Engineer: The target is a SIS domain-containing protein from Megasphaera: MDKLCSRNFDNASALVHEANRIFTYASGYVQNNVVQELKRLFFYDNVMLYDVPAREEFCNLIRTMTKDDLFIIVSFSGESPAVKELAQALKLRDIPFISITRLHDNTLASLSTVNFYVSPARFQIYDKEDDHVAFQSMMPYFILAEIWYVKYCMYLHHLKQGKESPE

The starting design is a 67-residue minibinder: STMDEADEAFDRLLEGEISFSELVDELSDIIERVESEDDRRFLISIRRMVRRLAAYDDLASGSSSSS

This is the structural model for those sequences.
Amino acid sequence: MDKLCSRNFDNASALVHEANRIFTYASGYVQNNVVQELKRLFFYDNVMLYDVPAREEFCNLIRTMTKDDLFIIVSFSGESPAVKELAQALKLRDIPFISITRLHDNTLASLSTVNFYVSPARFQIYDKEDDHVAFQSMMPYFILAEIWYVKYCMYLHHLKQGKESPE
Amino acid sequence: STMDEADEAFDRLLEGEISFSELVDELSDIIERVESEDDRRFLISIRRMVRRLAAYDDLASGSSSSS
Repeated sequence: MDKLCSRNFDNASALVHEANRIFTYASGYVQNNVVQELKRLFFYDNVMLYDVPAREEFCNLIRTMTKDDLFIIVSFSGESPAVKELAQALKLRDIPFISITRLHDNTLASLSTVNFYVSPARFQIYDKEDDHVAFQSMMPYFILAEIWYVKYCMYLHHLKQGKESPE
Repeated sequence: STMDEADEAFDRLLEGEISFSELVDELSDIIERVESEDDRRFLISIRRMVRRLAAYDDLASGSSSSS
């Protein structure tokens, strides 16, 4: 468990650091907000993430992508038709991609170079005796984005110190 | 090294072994022991970011938590 968690953040950070171009795709409204938070955070280190808003655009883009490019895909189910099509096309062309999904078995995660699983927080915001209103907070996805950025900063700091250099 | 200790503390957070507030405390202890001024300033920045995460986590729980 520890090795897999640590390796995922290190692997994802290396992919971001080494990528020539980084593209993003989001399968819905909240997913897009997570992408925008990633864009905002990585921009502080001059890492540019380019939104690809629709299927037609990623189908055309993939024709020009290489193994030096990277996709970041946010899809909570990991099962929408457009997301599966994108993941399969990237896999076929051996283009690396990172996914952020709910914690469950899903097609996107299974094909991804690196996947982050996130569970939304659930809590009661209504009558305690008649708990008929439950709210799922999507804040954990934004917390993941910030944790990843912290780990990315630590990754860069280690590189600056030469701790990540091969011997 | 103190940076390795910080990495290990984050791994424990990710595994659910410690809370964000506990990570802040661990980072504070590491900051007191680190000899490099560059590392100290970096870890202080990291602790600031983790403190914001602790506040967000409290809000996501929907209740006032002590942390």

What is the site like?

Analyst: It is mostly helical. The target offers greasy F9, I143, I147, V150 and M154, bordered by charged E146 and K151 and polar H157, H158 and Q161. All structures and binding effects here are predictions and may be mistaken.

Engineer: Should the binder mutation S to N at position 36 bind worse than the starting design?

Analyst: No, it is predicted to bind better, and becomes the baseline. Neither side chain has a steady target contact from this loop, so the contacts don't explain the gain.

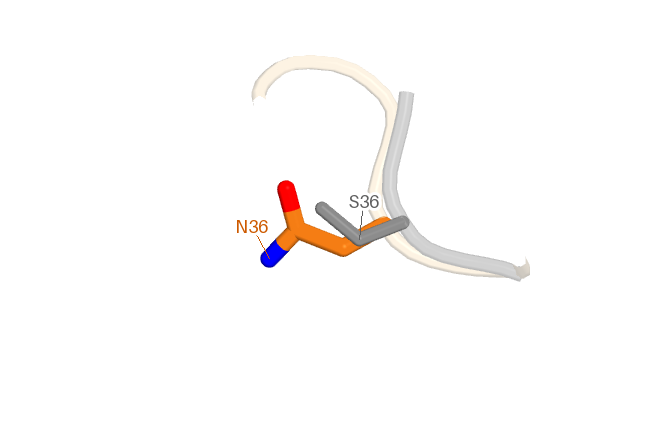
S to N at position 36, with no target residue nearby; close-ups show old side chains gray, new ones orange and target residues blue. Dashes in these pictures mark polar contacts in a single prediction; the text goes by what most predictions agree on, which may be fewer bonds.

Engineer: How is binding affected by D to S at position 11?

Analyst: Hardly at all in the prediction, so the baseline stays. In helix 1, D11 hydrogen-bonds to target S6 and forms a salt bridge with K151. Serine only grazes C5 and F9, and the binder sits differently. Those polar bonds seem dispensable.

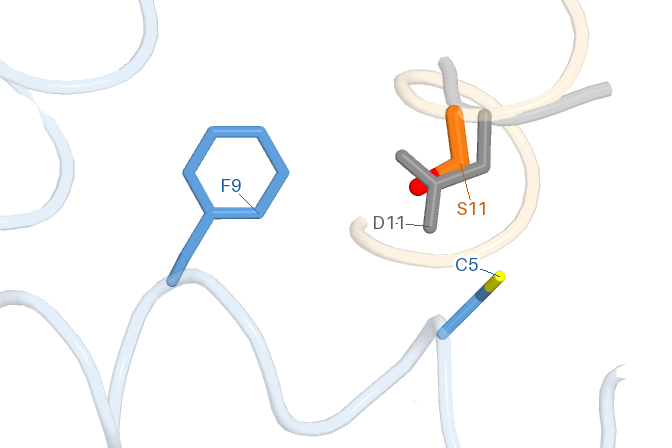
D to S at position 11 beside target C5 and F9, with the old binder overlaid on the new pose.

Engineer: Should I prioritize F to S at position 10?

Analyst: No, predicted binding falls. F10 lies against target V150, K151 and M154, and with serine there is no reliable placement of the binder. A small polar group probably leaves that greasy patch uncovered.

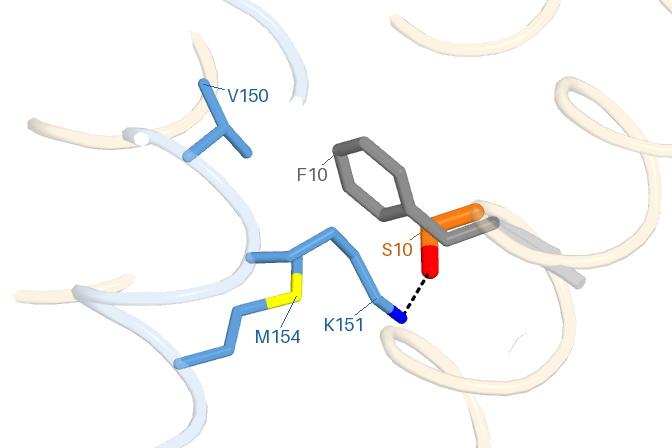
F to S at position 10, with target V150, K151 and M154.

Engineer: Is a mutant with A to I at position 6, D to Q at 7 and I to W at 46 stronger or weaker?

Analyst: Much weaker, as modelled, with no dependable pose. In the baseline, A6 brushes target M154, D7 hydrogen-bonds to H158, and I46 rests on V150. Larger side chains may crowd the interface, but no single mutation can be blamed.

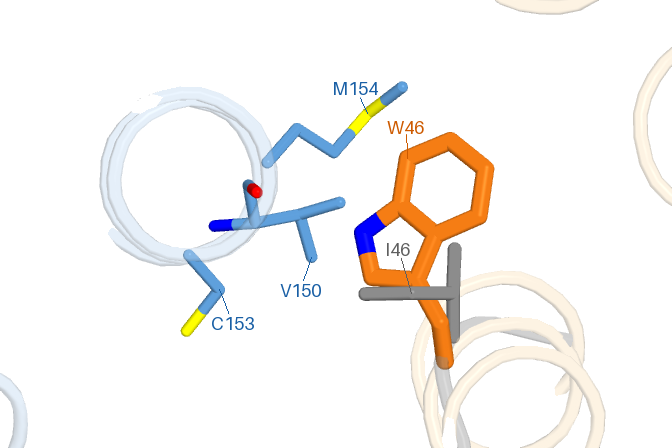
I to W at position 46, overlaid on the earlier pose, with target V150, C153 and M154.

Engineer: Would D to L at position 7, alone, change binding?

Analyst: Yes, it is expected to be far weaker, and the pose becomes uncertain. D7 both touches and hydrogen-bonds to target H158. Leucine's side chain cannot make that bond, which suggests the bond helps anchor helix 1.

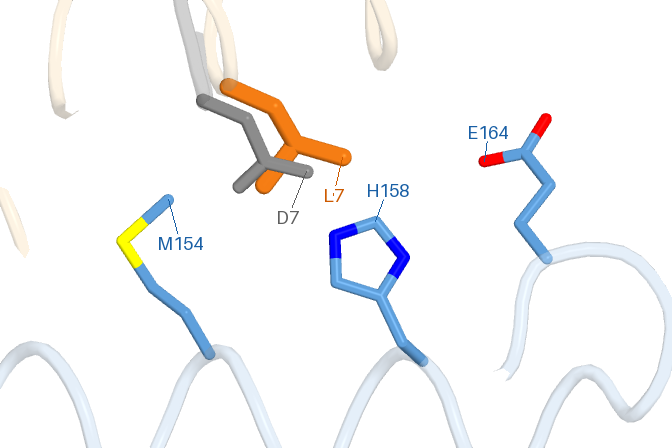
D to L at position 7, overlaid on the earlier pose, with target M154, H158 and E164.

Engineer: Should M to R at position 49 bind worse than the baseline?

Analyst: No, it should bind far better by prediction, and it becomes the baseline. In helix 3, M49 lies against target Y149 and V150. Arginine keeps that packing and adds a salt bridge to E146, which binder R52 now also pairs with. Its long stem probably stands in for methionine while its positive tip meets the acid.

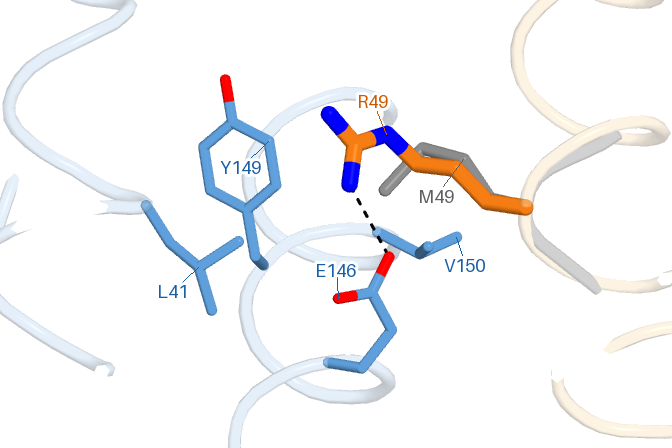
M to R at position 49, with target L41, E146, Y149 and V150.

Engineer: What does S to A at position 21 do to binding?

Analyst: Little, as computed, so we keep serine. Neither residue engages the target steadily from this spot in helix 2.

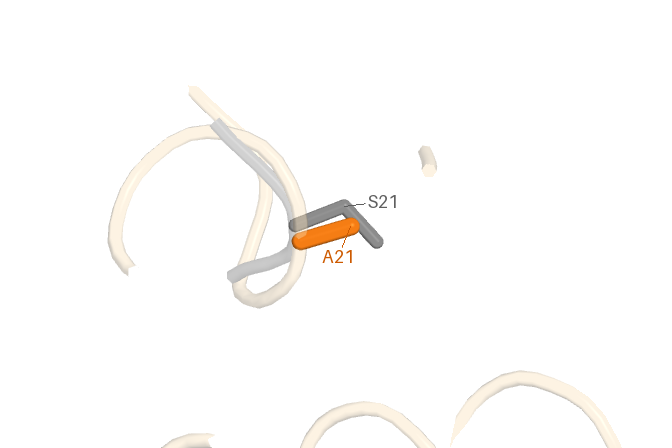
S to A at position 21, with no target residue close enough to draw.

Engineer: Should I prioritize A to M at position 6, N to Y at 36 and F to I at 42 together?

Analyst: No, predicted binding drops sharply, and no convincing pose emerges. A6 and N36 only skim target M154 and Q161 respectively, whereas F42 covers C153, M154 and H157. Losing that broad ring is a plausible cause, though it isn't tested alone.

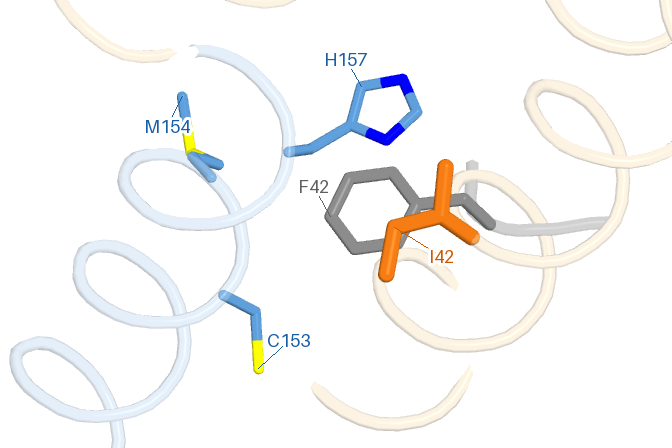
F to I at position 42, with target C153, M154 and H157.

Engineer: Is F to M at position 20, with Y to R at 56 and A to E at 60, stronger or weaker?

Analyst: Weaker, the prediction says. F20 packs against target I147, while methionine only grazes it and I143. Y56 sits on M139 and I143, and A60 on F123, but their charged replacements make no lasting contact. Binder L53 also loses I143. The combined loss of nonpolar packing probably accounts for it.

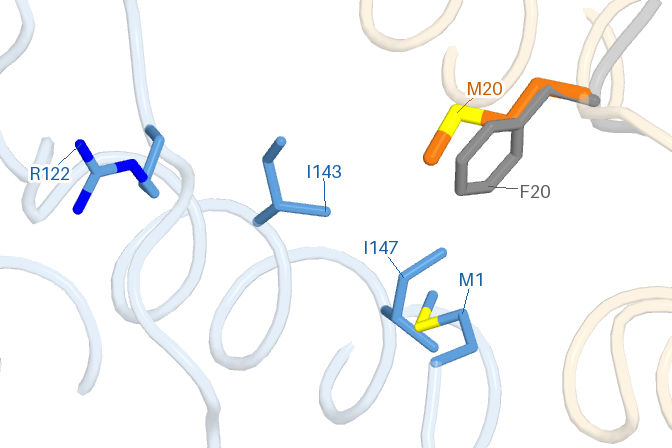
F to M at position 20, with target M1, R122, I143 and I147.

Engineer: Would D to E at position 4, E to K at 15 and D to T at 39 make a difference?

Analyst: Yes, modelled binding is far weaker, and the pose changes. Position 4 goes from no steady contact to brushing target K3 and S6. Position 15 leaves a faint contact with K3 to pack against L103 and make a backbone hydrogen bond with S119. D39's hydrogen bond to H157 disappears, with threonine just reaching M154. The new contacts apparently don't compensate.

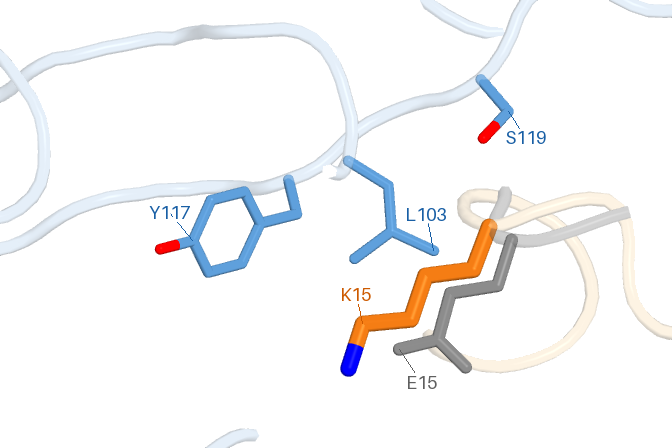
E to K at position 15 beside target L103, Y117 and S119, with the old binder overlaid on the new pose.

Engineer: Should D to S at position 39, by itself, bind worse than the baseline?

Analyst: Yes, far worse in the prediction. Serine loses the hydrogen bond to target H157 and only skims it and Q161. Binder D7 also stops packing against H158, and R52 loses its salt bridge to E146. Aspartate's reach and charge may steady the wider interface.

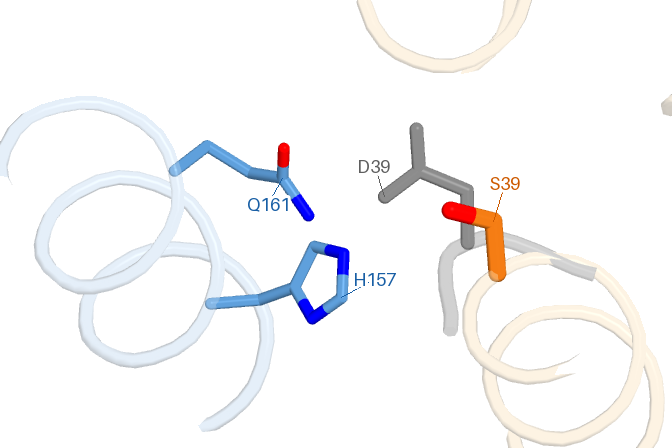
D to S at position 39, with target H157 and Q161.

Engineer: How is binding affected by D to N at position 7, D to F at 39 and L to P at 53?

Analyst: It is predicted to suffer badly, with no trustworthy pose. The mutant replaces the aspartates bonded to target H158 and H157, and the leucine lying on I143 and E146. Proline may also disrupt helix 3. These effects can't be separated.

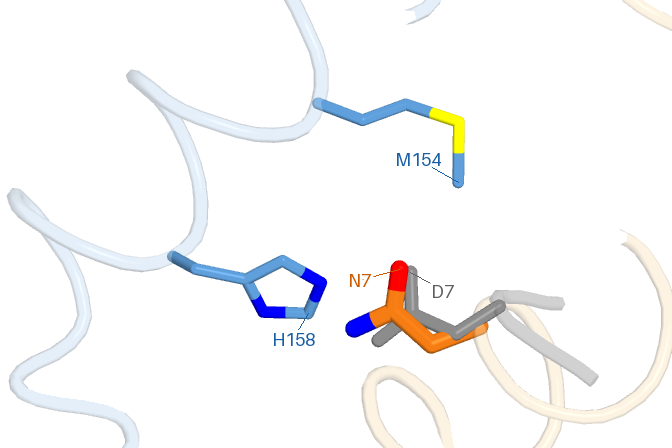
D to N at position 7, overlaid on the earlier pose, with target M154 and H158.

Engineer: Should I prioritize L to F at position 14, V to A at 34 and A to L at 60?

Analyst: Yes, predicted binding rises, and this mutant becomes the baseline. F14 keeps leucine's contacts with target S6, F9 and K151 and extends to L4 and I147. Position 60 shifts from F123 to M139, loop position 34 still has no steady contact, and binder M3 comes off H158. Broader nonpolar coverage may explain the gain, but no mutation earns the credit alone.

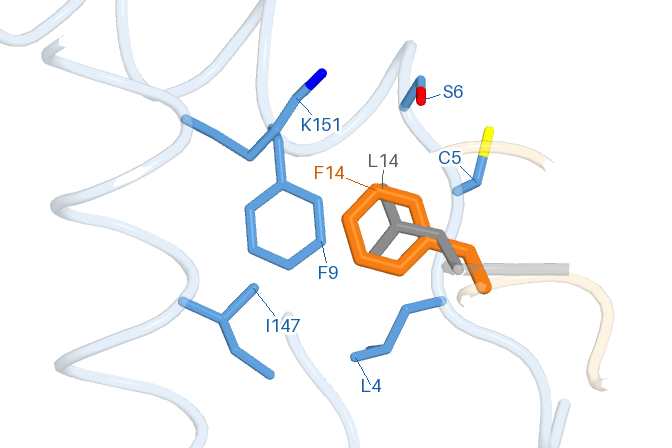
L to F at position 14, with target L4, C5, S6, F9, I147 and K151.

Engineer: Is S to N at position 67 stronger or weaker?

Analyst: Neither, it is modelled about on par, so the baseline stands. This last residue of the tail has no steady hold on the target either way.

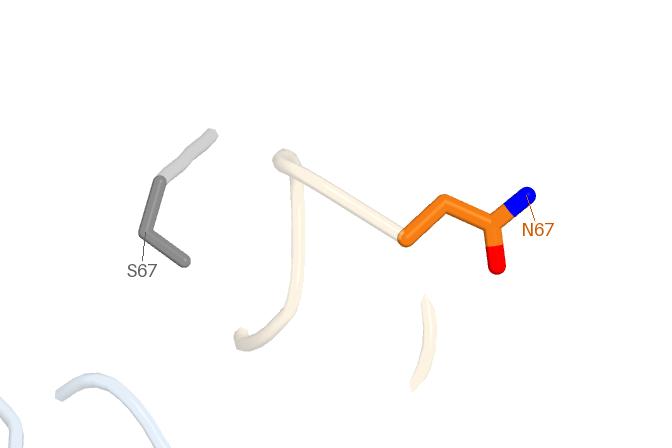
S to N at position 67, with the old binder overlaid on the new pose and no target residue nearby.

Engineer: Would L to I at position 59 leave binding any different?

Analyst: No, essentially no change is expected, and leucine stays. Although it neighbors binder L60, neither version makes steady contact with the target.

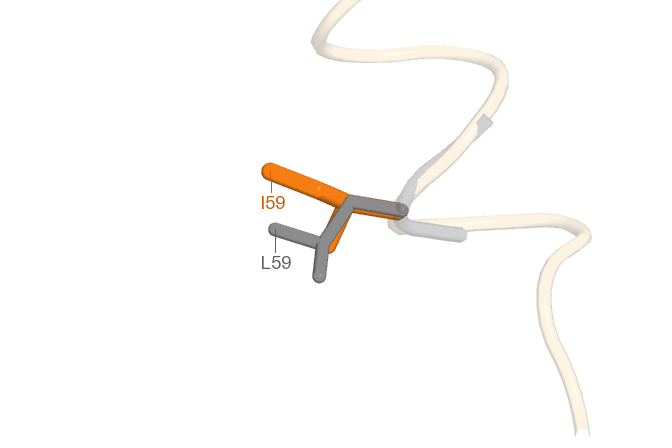
L to I at position 59, with no target residue close enough to draw.

Engineer: Should F to V at position 10 bind worse than the baseline?

Analyst: Yes, it is predicted to be far worse. Valine still touches target V150, K151 and M154, and binder D11 gains packing against S6 and a salt bridge to K151. However, D7 loses its hydrogen bond to H158, and F14 comes off S6 and K151. Since serine also fares worse here, the ring's bulk probably helps seat helix 1.

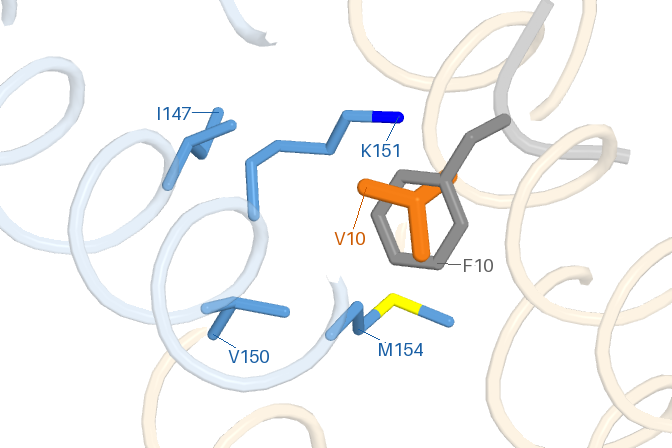
F to V at position 10, with target I147, V150, K151 and M154.

Engineer: How is binding affected by F to R at position 20?

Analyst: Very negatively, as computed. Arginine touches target I143 instead of I147, and binder F14 loses L4. A charged, flexible chain seems a poor substitute for a ring beside these isoleucines, and the earlier mutant containing methionine here was also predicted weaker.

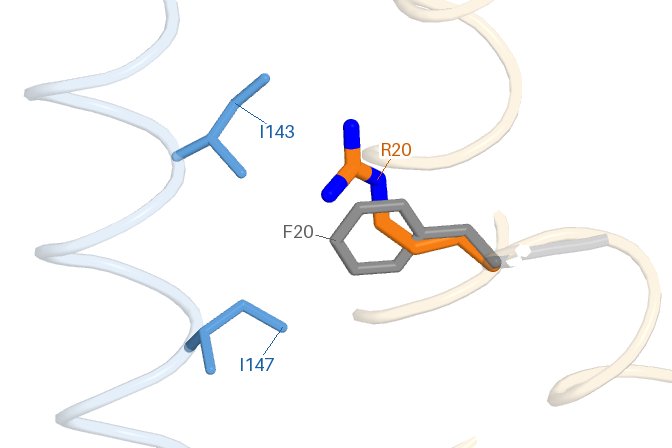
F to R at position 20, with target I143 and I147.

Engineer: Which design comes out best overall?

Analyst: The one carrying F14, A34, N36, R49 and L60, predicted to bind far better than the start, with a confidently modelled interface: STMDEADEAFDRLFEGEISFSELVDELSDIIERAENEDDRRFLISIRRRVRRLAAYDDLLSGSSSSS

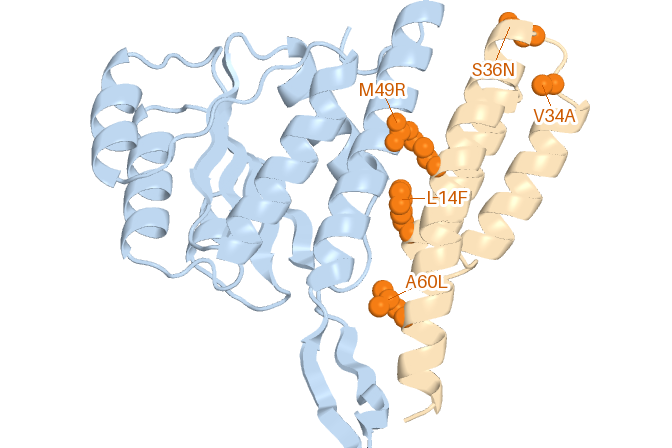
The final complex, with the target pale blue, the binder pale orange and side chains that differ from the start as orange spheres.

Engineer: What does this target want from a binder?

Analyst: The predictions favor a nonpolar core with polar anchors. Binder F10 covers target V150, K151 and M154, and F20 meets I147. F14, F42, I46, L53 and L60 extend the packing, though none is tested alone. At the edges, the predictions favor aspartates at 7 and 39 for target H158 and H157, and arginine at 49, pairing with E146 alongside R52.

They argue against shrinking F10, putting arginine at 20, or giving up either anchoring aspartate. Positions 11, 21, 59 and 67 tolerate the substitutions tried.